Interviewer: The target is a ketosteroid isomerase-like protein from Pseudomonadota, with the sequence MTTLTMDVLNKIIDAFNAHDVDTLVDSFAEDGEFLLAAGPDIWGTRLKGKAAIREALTKRFATTPDIQWTEGKNWIIGDKALSEWRVTATQPNGDKLDLRGCDLWEFRGDKIVKKDTYYKQIVK

The starting binder is a nanobody with the sequence QVQLQESGGGLVQPGGSLRLSCAASGFTVGDDNMSWVRQAPGEGREWVSTIMAKGGTAYYADSVEGRFTIARDNVKNTLYLLMDSLKSDDTAVYYCARPAATRSGRYQMYWGQGTQVTVSS

Modelled complex:
């Protein structure tokens, strides 16, 4: 019935920029996964299911209250999507985050099954 | 127009206590996540605490957890930071912050002018 559209994806991205945890969690499938850009494994940190995702998003927005994703460009191919963006934030320790990254998305209908996040690595 | 006015800062000895207030206008303080951030001389801003709009769950930086309490009074439209067991490292200008989405979904940061807290022997 409902399929992945640019309106669906844009609503999710707007919810990220609004720090709207309820809308974001509701946008995931019950078995959805969010793979964070950082973590101990080759895929970063894997958050499985709505409860883990809610806890992580709530903490992220609480600790980085100015985090924003701008300069976005999105593509949809069937039930998959790609987003590229610039992320900016002031980290809890005062360090500035400012880099380009992307998400690889997999959907089931209009619900996120997988959100796989990648950051450019800044090497000094 | 959104305005935030911090007050309650001052000079206090180590181990002392202060209560900071942030009077808000142009929005309802309970409708948005509200934060305190601080800035010590020569440093960037450091996040201190956030109280979430939904449910009122509070989060704290490790450096202040157990000593500081964030609270809000929706009737007076005021955010508070109750600071106990103050240390010299807590010396900073404290800012009240409202990280909220606009109607268009864009994020906008609203700040007060700050209030100075000095912890000195």
């Amino acid at each position: 019935m409902t399929t992945l559209t640019m309106d669906v994806l844009n609503k999710i991205i707007d919810a990220f920029n609004a720090h709207d945890v309820d809308t974001l969690v509701d946008s995931f499938a019950e078995d959805g996964e969010f793979l964070l850009a950082a973590g101990p494994d080759i895929w970063g940190t894997r958050l499985k299911g709505k409860a883990a995702i809610r806890e992580a998003l709530t903490k992220r927005f609480a600790t980085t209250p100015d985090i924003q994703w701008t300069e976005g460009k999105n593509w949809i191919i069937g039930d998959k999507a790609l987003s590229e963006w610039r992320v900016t934030a002031t980290q809890p320790n005062g360090d500035k985050l400012d880099l380009r990254g992307c998400d690889l998305w997999e959907f089931r209908g209009d619900k996120i099954v997988k959100k796989d996040t990648y950051y450019k690595q800044i090497v000094k | 127009q959104v305005q935030l006015q911090e007050s309650g800062g001052g000079l206090v000895q180590p181990g002392g206590s202060l209560r900071l207030s942030c009077a808000a206008s142009g929005f309802t303080v309970g409708d948005d996540n509200m934060s305190w951030v601080r800035q010590a001389p020569g440093e960037g801003r450091e996040w201190v605490s956030t109280i979430m709009a939904k449910g009122g769950t509070a989060y704290y930086a490790d450096s202040v957890e157990g000593r500081f309490t964030i609270a809000r009074d929706n009737v007076k439209n005021t955010l508070y930071l109750l600071m106990d067991s103050l240390k010299s490292d807590d010396t900073a200008v404290y800012y009240c912050a409202r990280p909220a989405a606009t109607r268009s979904g864009r994020y906008q940061m609203y700040w007060g002018q700050g209030t100075q807290v000095t912890v000195s022997s």

Designer: All the structures and binding effects here come from computation rather than measurement.

Interviewer: What does Y107→W do in the binder's CDR3?

Designer: Y107 lies against the target's H19, D66 and Q68 and hydrogen-bonds to the backbone of its P65. The edit is computed to be neutral, so the starting design remains the parent, the design on which edits are made. Tryptophan keeps only the Q68 contact, which suggests that the tyrosine's other interactions bring little net benefit.

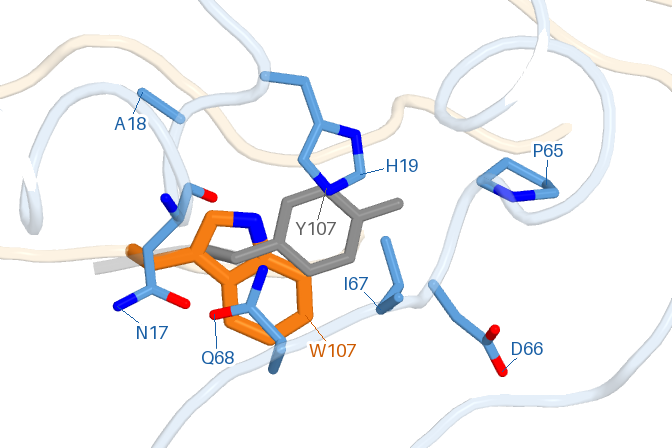
Binder edit Y107→W, with the old side chain in gray, the new one in orange, and target residues including H19, P65, D66 and Q68 in blue. Only one of the repeated predictions is pictured each time, with dashes for its possible hydrogen bonds; some don't hold up in repeat predictions, and the text doesn't count them.

Interviewer: What about M52→H in CDR2?

Designer: The binder's M52 rests on T58 and A62, on a target helix. The edit is expected to reduce affinity sharply. The variant has no reliable predicted pose, so I can only infer that a rigid, polar ring is a poor substitute for a flexible, nonpolar chain here.

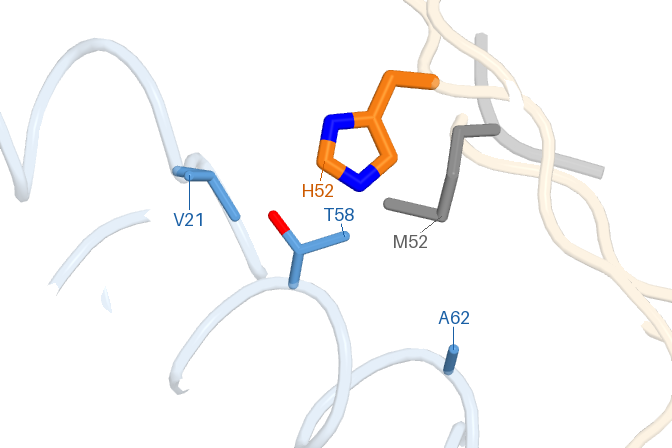
Binder edit M52→H, shown with target residues V21, T58 and A62.

Interviewer: How does S35→L in CDR1 fare?

Designer: The serine just grazes the target's P65. This variant is inferior by the score, and its placement on the target is uncertain. There may be too little room for leucine, though no dependable contacts are available to show that.

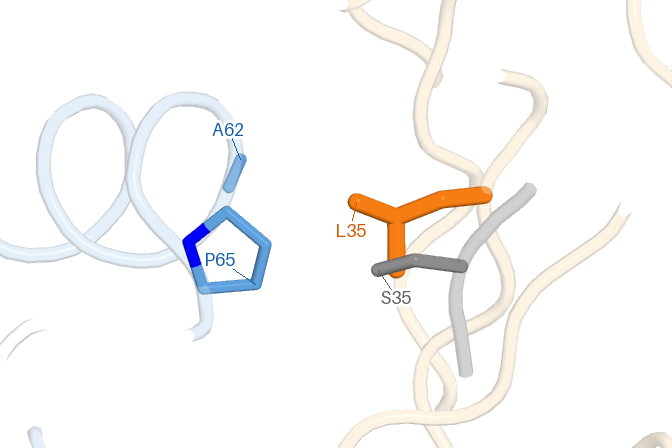
Binder edit S35→L, with target residues A62 and P65.

Interviewer: And Y107→G, back in CDR3?

Designer: That removes the ring that meets the target's H19, D66 and Q68, along with the hydrogen bond to P65. The modelled interface improves, and this variant becomes the parent. Glycine only brushes Q68, so the contacts do not explain the gain. Its greater backbone freedom may let the loop settle more comfortably.

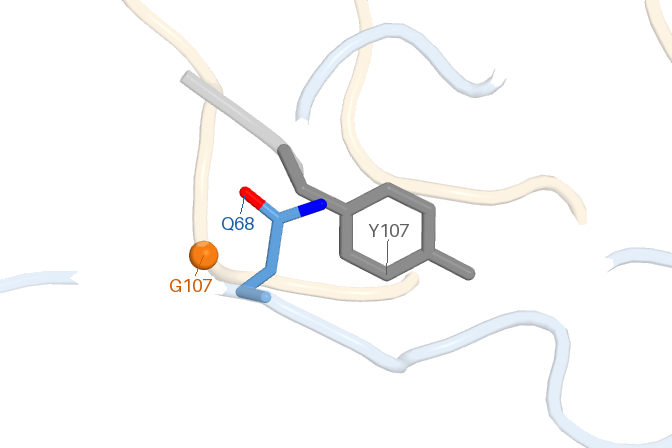
Binder edit Y107→G near target Q68, with the old binder laid onto the new pose.

Interviewer: What happens with M109→W in the same loop?

Designer: The methionine sits against P65 and D66 in a target loop. The edit is computed to be unfavorable, so M109 stays. Tryptophan touches the same residues, leaving the cause unclear. Perhaps its bulk is harder to accommodate while reaching nothing new.

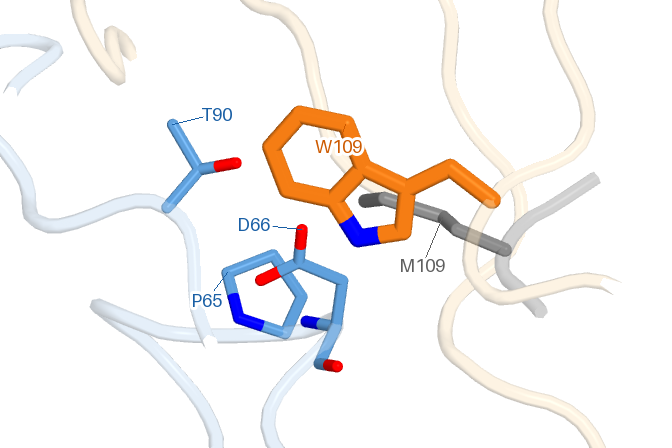
Binder edit M109→W, with target residues P65, D66 and T90.

Interviewer: What comes of P99→L, also in CDR3?

Designer: The binder's P99 contacts the target's P65. Leucine is expected to enhance affinity, and it joins G107 in the parent. It lies against the target's H19, while the binder's S35 now settles against P65. A longer nonpolar side chain probably helps by reaching the histidine ring while P65 stays covered.

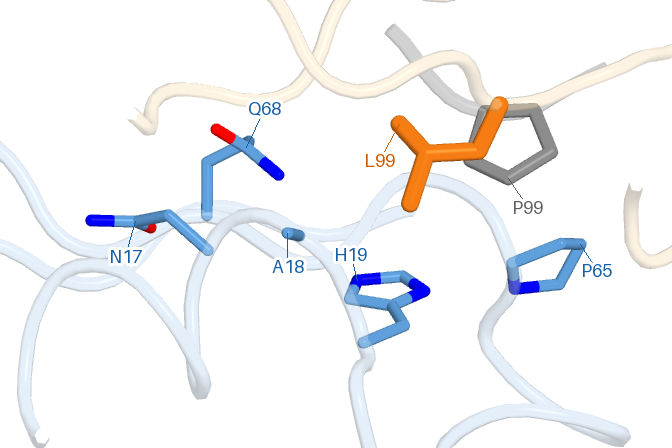
Binder edit P99→L among target residues including A18, H19 and P65.

Interviewer: Suppose that leucine is replaced, with L99→H?

Designer: The leucine's partner is the target's H19. With histidine, the modelled interface deteriorates badly. The new side chain meets the target's P65 instead, and the binder adopts a different pose. A polar ring seems unable to hold the arrangement that leucine supports.

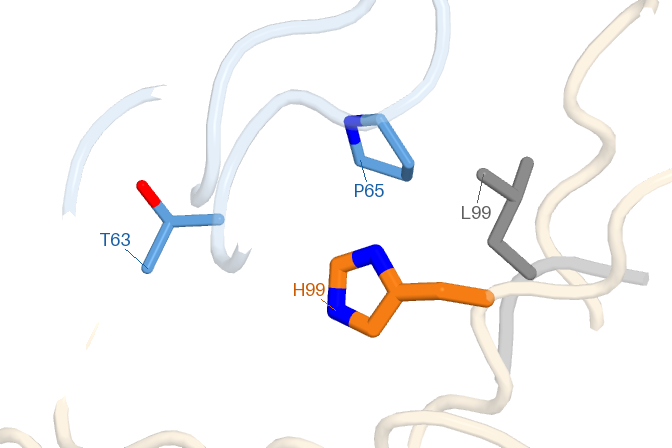
Binder edit L99→H near target T63 and P65, with the old binder laid onto the new pose.

Interviewer: And L99→D?

Designer: Again the edit replaces a leucine resting on the target's H19, and the variant is far inferior by the score. Aspartate hydrogen-bonds to H19 and touches P65, and the binder's A101 also reaches H19. However, binder S35 loses target P65, and binder M52 loses target T58. The hydrogen bond probably cannot repay the cost of stripping water from a charged group.

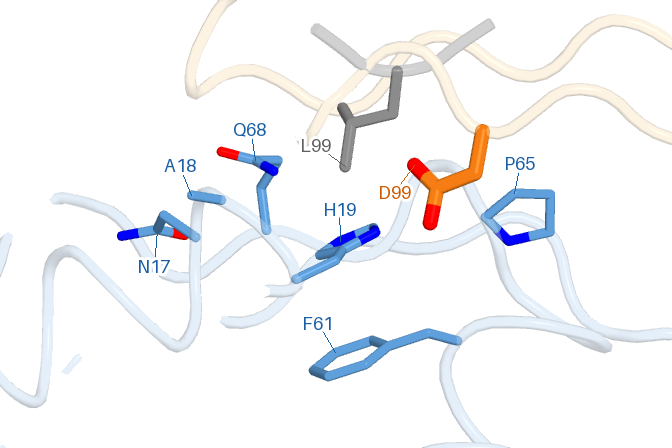
Binder edit L99→D, with target residues including H19, F61 and P65.

Interviewer: What is the effect of N33→E in CDR1?

Designer: The asparagine makes only glancing contact with the target's H19. Glutamate is computed to be strongly unfavorable, and no trustworthy pose emerges. A longer, charged side chain may be hard to fit at this spot, but that is conjecture.

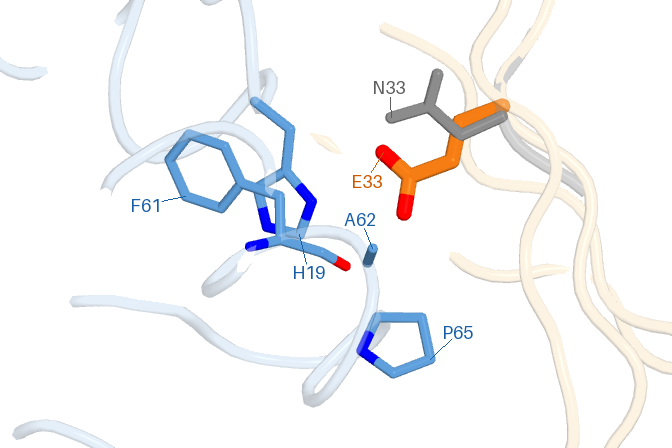
Binder edit N33→E, with target residues H19, F61, A62 and P65.

Interviewer: How about its neighbor, with D32→P?

Designer: The binder's D32 has no consistent contact with the target. This variant is superior by the score, so the parent now carries P32, L99 and G107. Proline has no consistent contact either, so any explanation is indirect. It might stiffen CDR1 in a useful shape, or removing the negative charge might help.

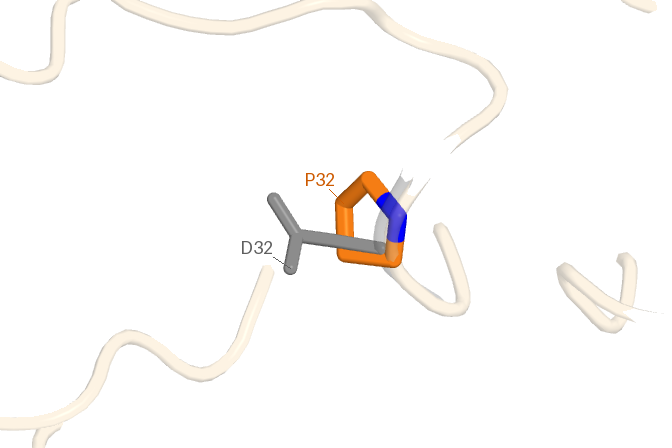
Binder edit D32→P, with no target residue close enough to be drawn.

Interviewer: What does L99→Q do on this parent?

Designer: Here the CDR3 leucine touches both A18 and H19 of the target. Glutamine is expected to reduce affinity greatly. It hydrogen-bonds to the target's H19 and F61 backbone and contacts P65, while binder Y59 loses target K59. As with aspartate, new hydrogen bonds appear to be a poor trade for nonpolar packing.

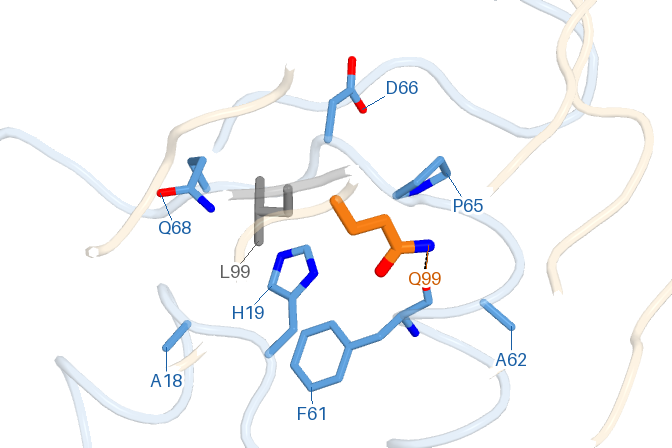
Binder edit L99→Q, with target residues including A18, H19, F61 and P65.

Interviewer: And an aromatic ring there, L99→F?

Designer: Compared with leucine on the target's A18 and H19, the modelled interface deteriorates. Phenylalanine spreads across H19, P65, D66 and Q68, and the binder's framework R45 gains a backbone-to-backbone hydrogen bond with target G94. But the A18 contact goes, and binder M109 loses P65. The larger ring may crowd its neighbors, so touching more of the target need not mean fitting better.

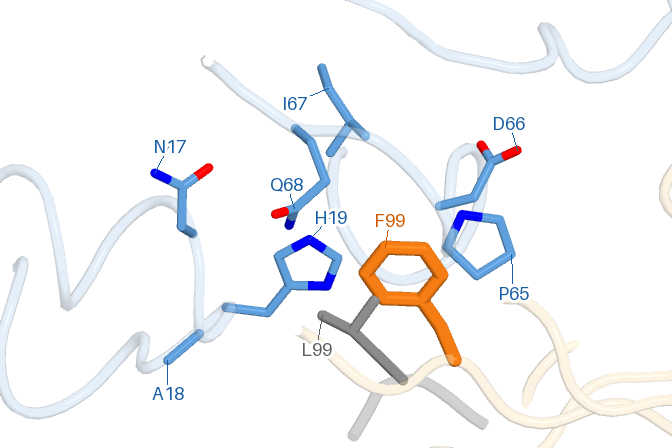
Binder edit L99→F, with target residues including H19, P65, D66 and Q68.

Interviewer: Returning to CDR2, what about M52→T?

Designer: Methionine spans the target's T58 and A62, and replacing it with threonine is computed to be unfavorable. The new residue scarcely reaches T58. Binder Y59 gains target T63, but the framework's W47 loses its packing against A62 and its backbone hydrogen bond with target P92. Threonine is probably too short, and the effect seems to spread to nearby contacts.

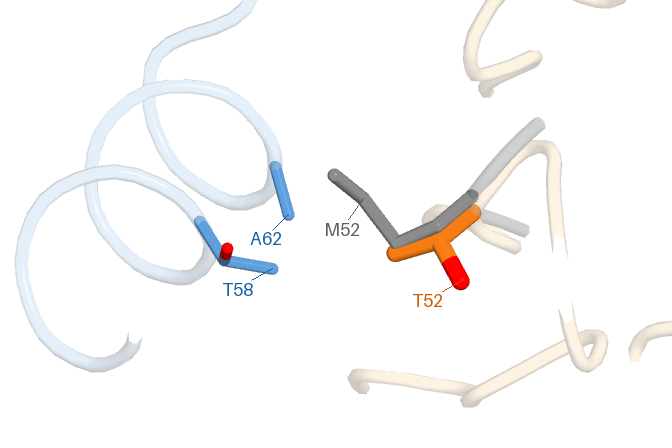
Binder edit M52→T, with target residues T58 and A62.

Interviewer: How does G105→Q in CDR3 turn out?

Designer: The glycine skims D14, N17 and A18 on a target helix. The variant is about level by the score, and the parent is kept. Glutamine finds no lasting partner on the target, which suggests that this position tolerates a side chain without making use of it.

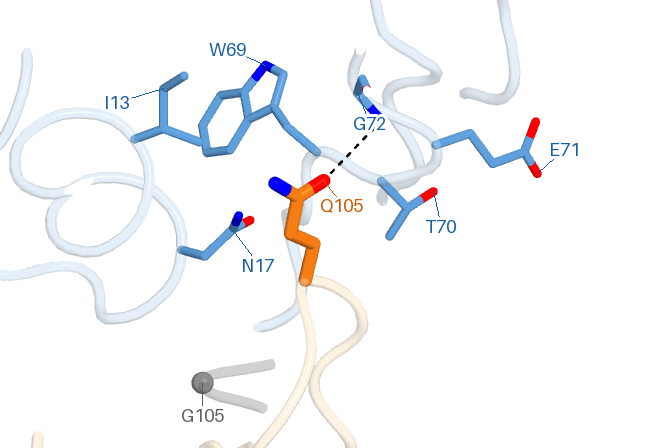
Binder edit G105→Q, with the old binder laid onto the new pose and target residues including N17, W69 and T70.

Interviewer: What about leucine's isomer, with L99→I?

Designer: Leucine lies against the target's A18 and H19. Isoleucine is expected to reduce affinity. It keeps H19 but loses A18. Since the two side chains match in size and are both nonpolar, shape is the likely cause: branching next to the backbone may put the methyl groups in less useful places.

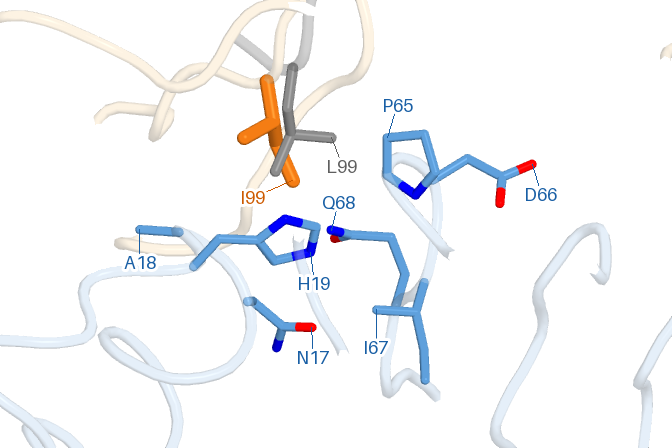
Binder edit L99→I, with target residues including A18, H19 and P65.

Interviewer: And M52→S in CDR2?

Designer: This replaces the methionine covering the target's T58 and A62. The modelled interface deteriorates severely. Serine makes no stable contact, and binder W47 again loses its packing on A62 and its backbone bond to target P92. Taken with threonine, this suggests that the penalty grows as nonpolar reach shrinks.

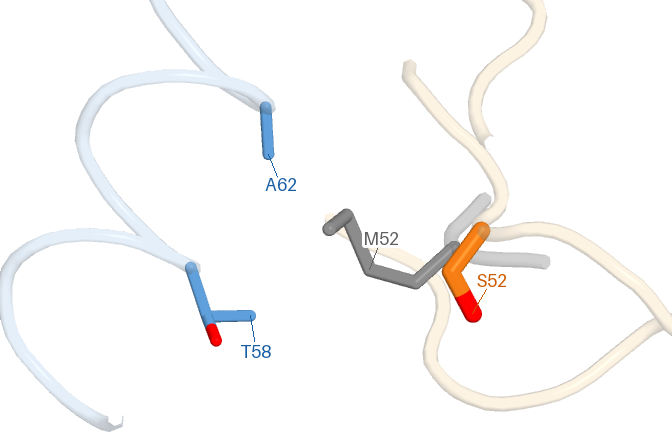
Binder edit M52→S, with target residues T58 and A62.

Interviewer: What does S104→T do in CDR3?

Designer: The serine lightly touches the target's D14. Affinity is expected to stay about the same, and the edit is not carried forward. Threonine touches D14 just as lightly, as might suit a peripheral position. Binder L99 also loses target A18, so that contact alone probably does not explain leucine's advantage.

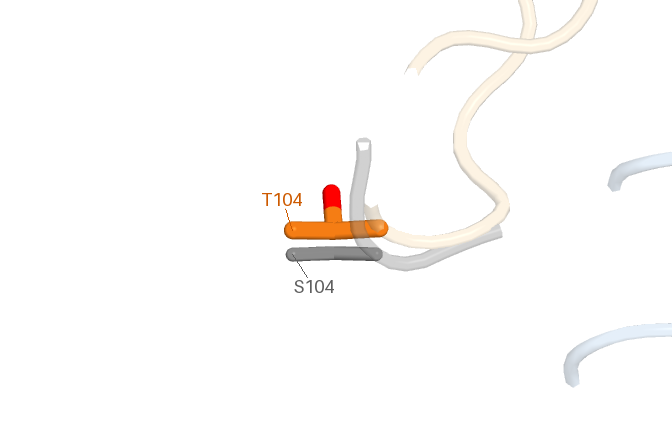
Binder edit S104→T, with no target residue near enough to be drawn.

Interviewer: And M52→L?

Designer: The parent's methionine contacts the target's T58 and A62. Leucine is computed to be roughly neutral, so M52 stays. It packs against T58 alone, and binder Y59 loses its own contact with T58. A fairly long aliphatic side chain appears sufficient here, unlike histidine, threonine or serine.

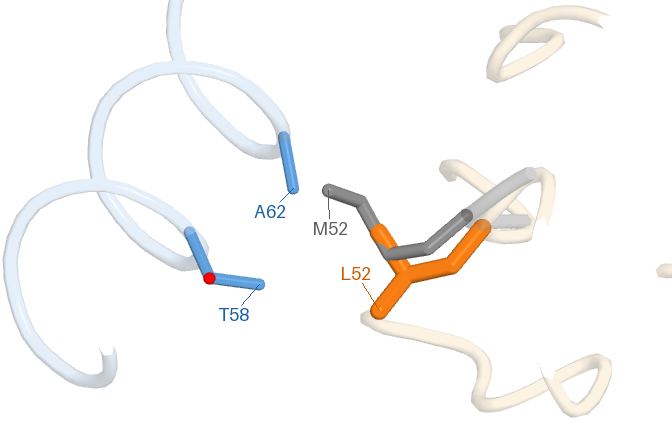
Binder edit M52→L, with target residues T58 and A62.

Interviewer: Which design is best overall?

Designer: The one carrying D32→P, P99→L and Y107→G. It is far superior to the start by the score, and its interface is predicted with confidence. Its sequence is QVQLQESGGGLVQPGGSLRLSCAASGFTVGDPNMSWVRQAPGEGREWVSTIMAKGGTAYYADSVEGRFTIARDNVKNTLYLLMDSLKSDDTAVYYCARLAATRSGRGQMYWGQGTQVTVSS

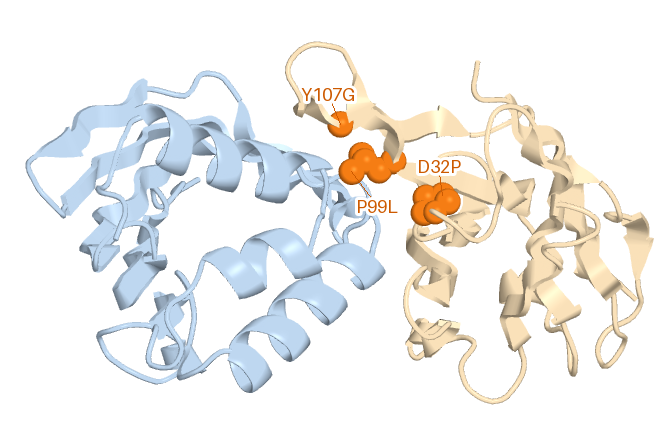
The whole final complex, with the target in pale blue, the binder in pale orange, and side chains that differ from the start as orange spheres.

Interviewer: So what does this target want from a binder?

Designer: The predictions favor nonpolar packing over the target's stretch from T58 to P65 and around its A18 and H19, supported by hydrogen bonds to its backbone. Binder W47 and T50 both hydrogen-bond to the backbone of target A62, and W47 also covers T63, P65 and P92. Binder Y59 lies along target T58, K59 and A62, binder K54 forms a salt bridge with target D22, and binder R106 meets target T70. None of these binder positions is edited, so their importance is inferred from contacts alone.

Among the edited binder positions, the predictions favor leucine at 99, against target A18 and H19, and methionine or leucine at 52, against the T58 helix. Around target P65, they prefer the binder's S35 and M109 to the bulkier replacements tried. They also favor proline at binder position 32 and glycine at 107, possibly through loop shape, and in the final model the G107 backbone hydrogen-bonds to target Q68.

They weigh most heavily against polar or charged side chains at binder position 99, even ones that add hydrogen bonds, against histidine or serine at 52, and against glutamate at 33. Phenylalanine or isoleucine at 99 and threonine at 52 carry smaller predicted penalties, but are also best avoided.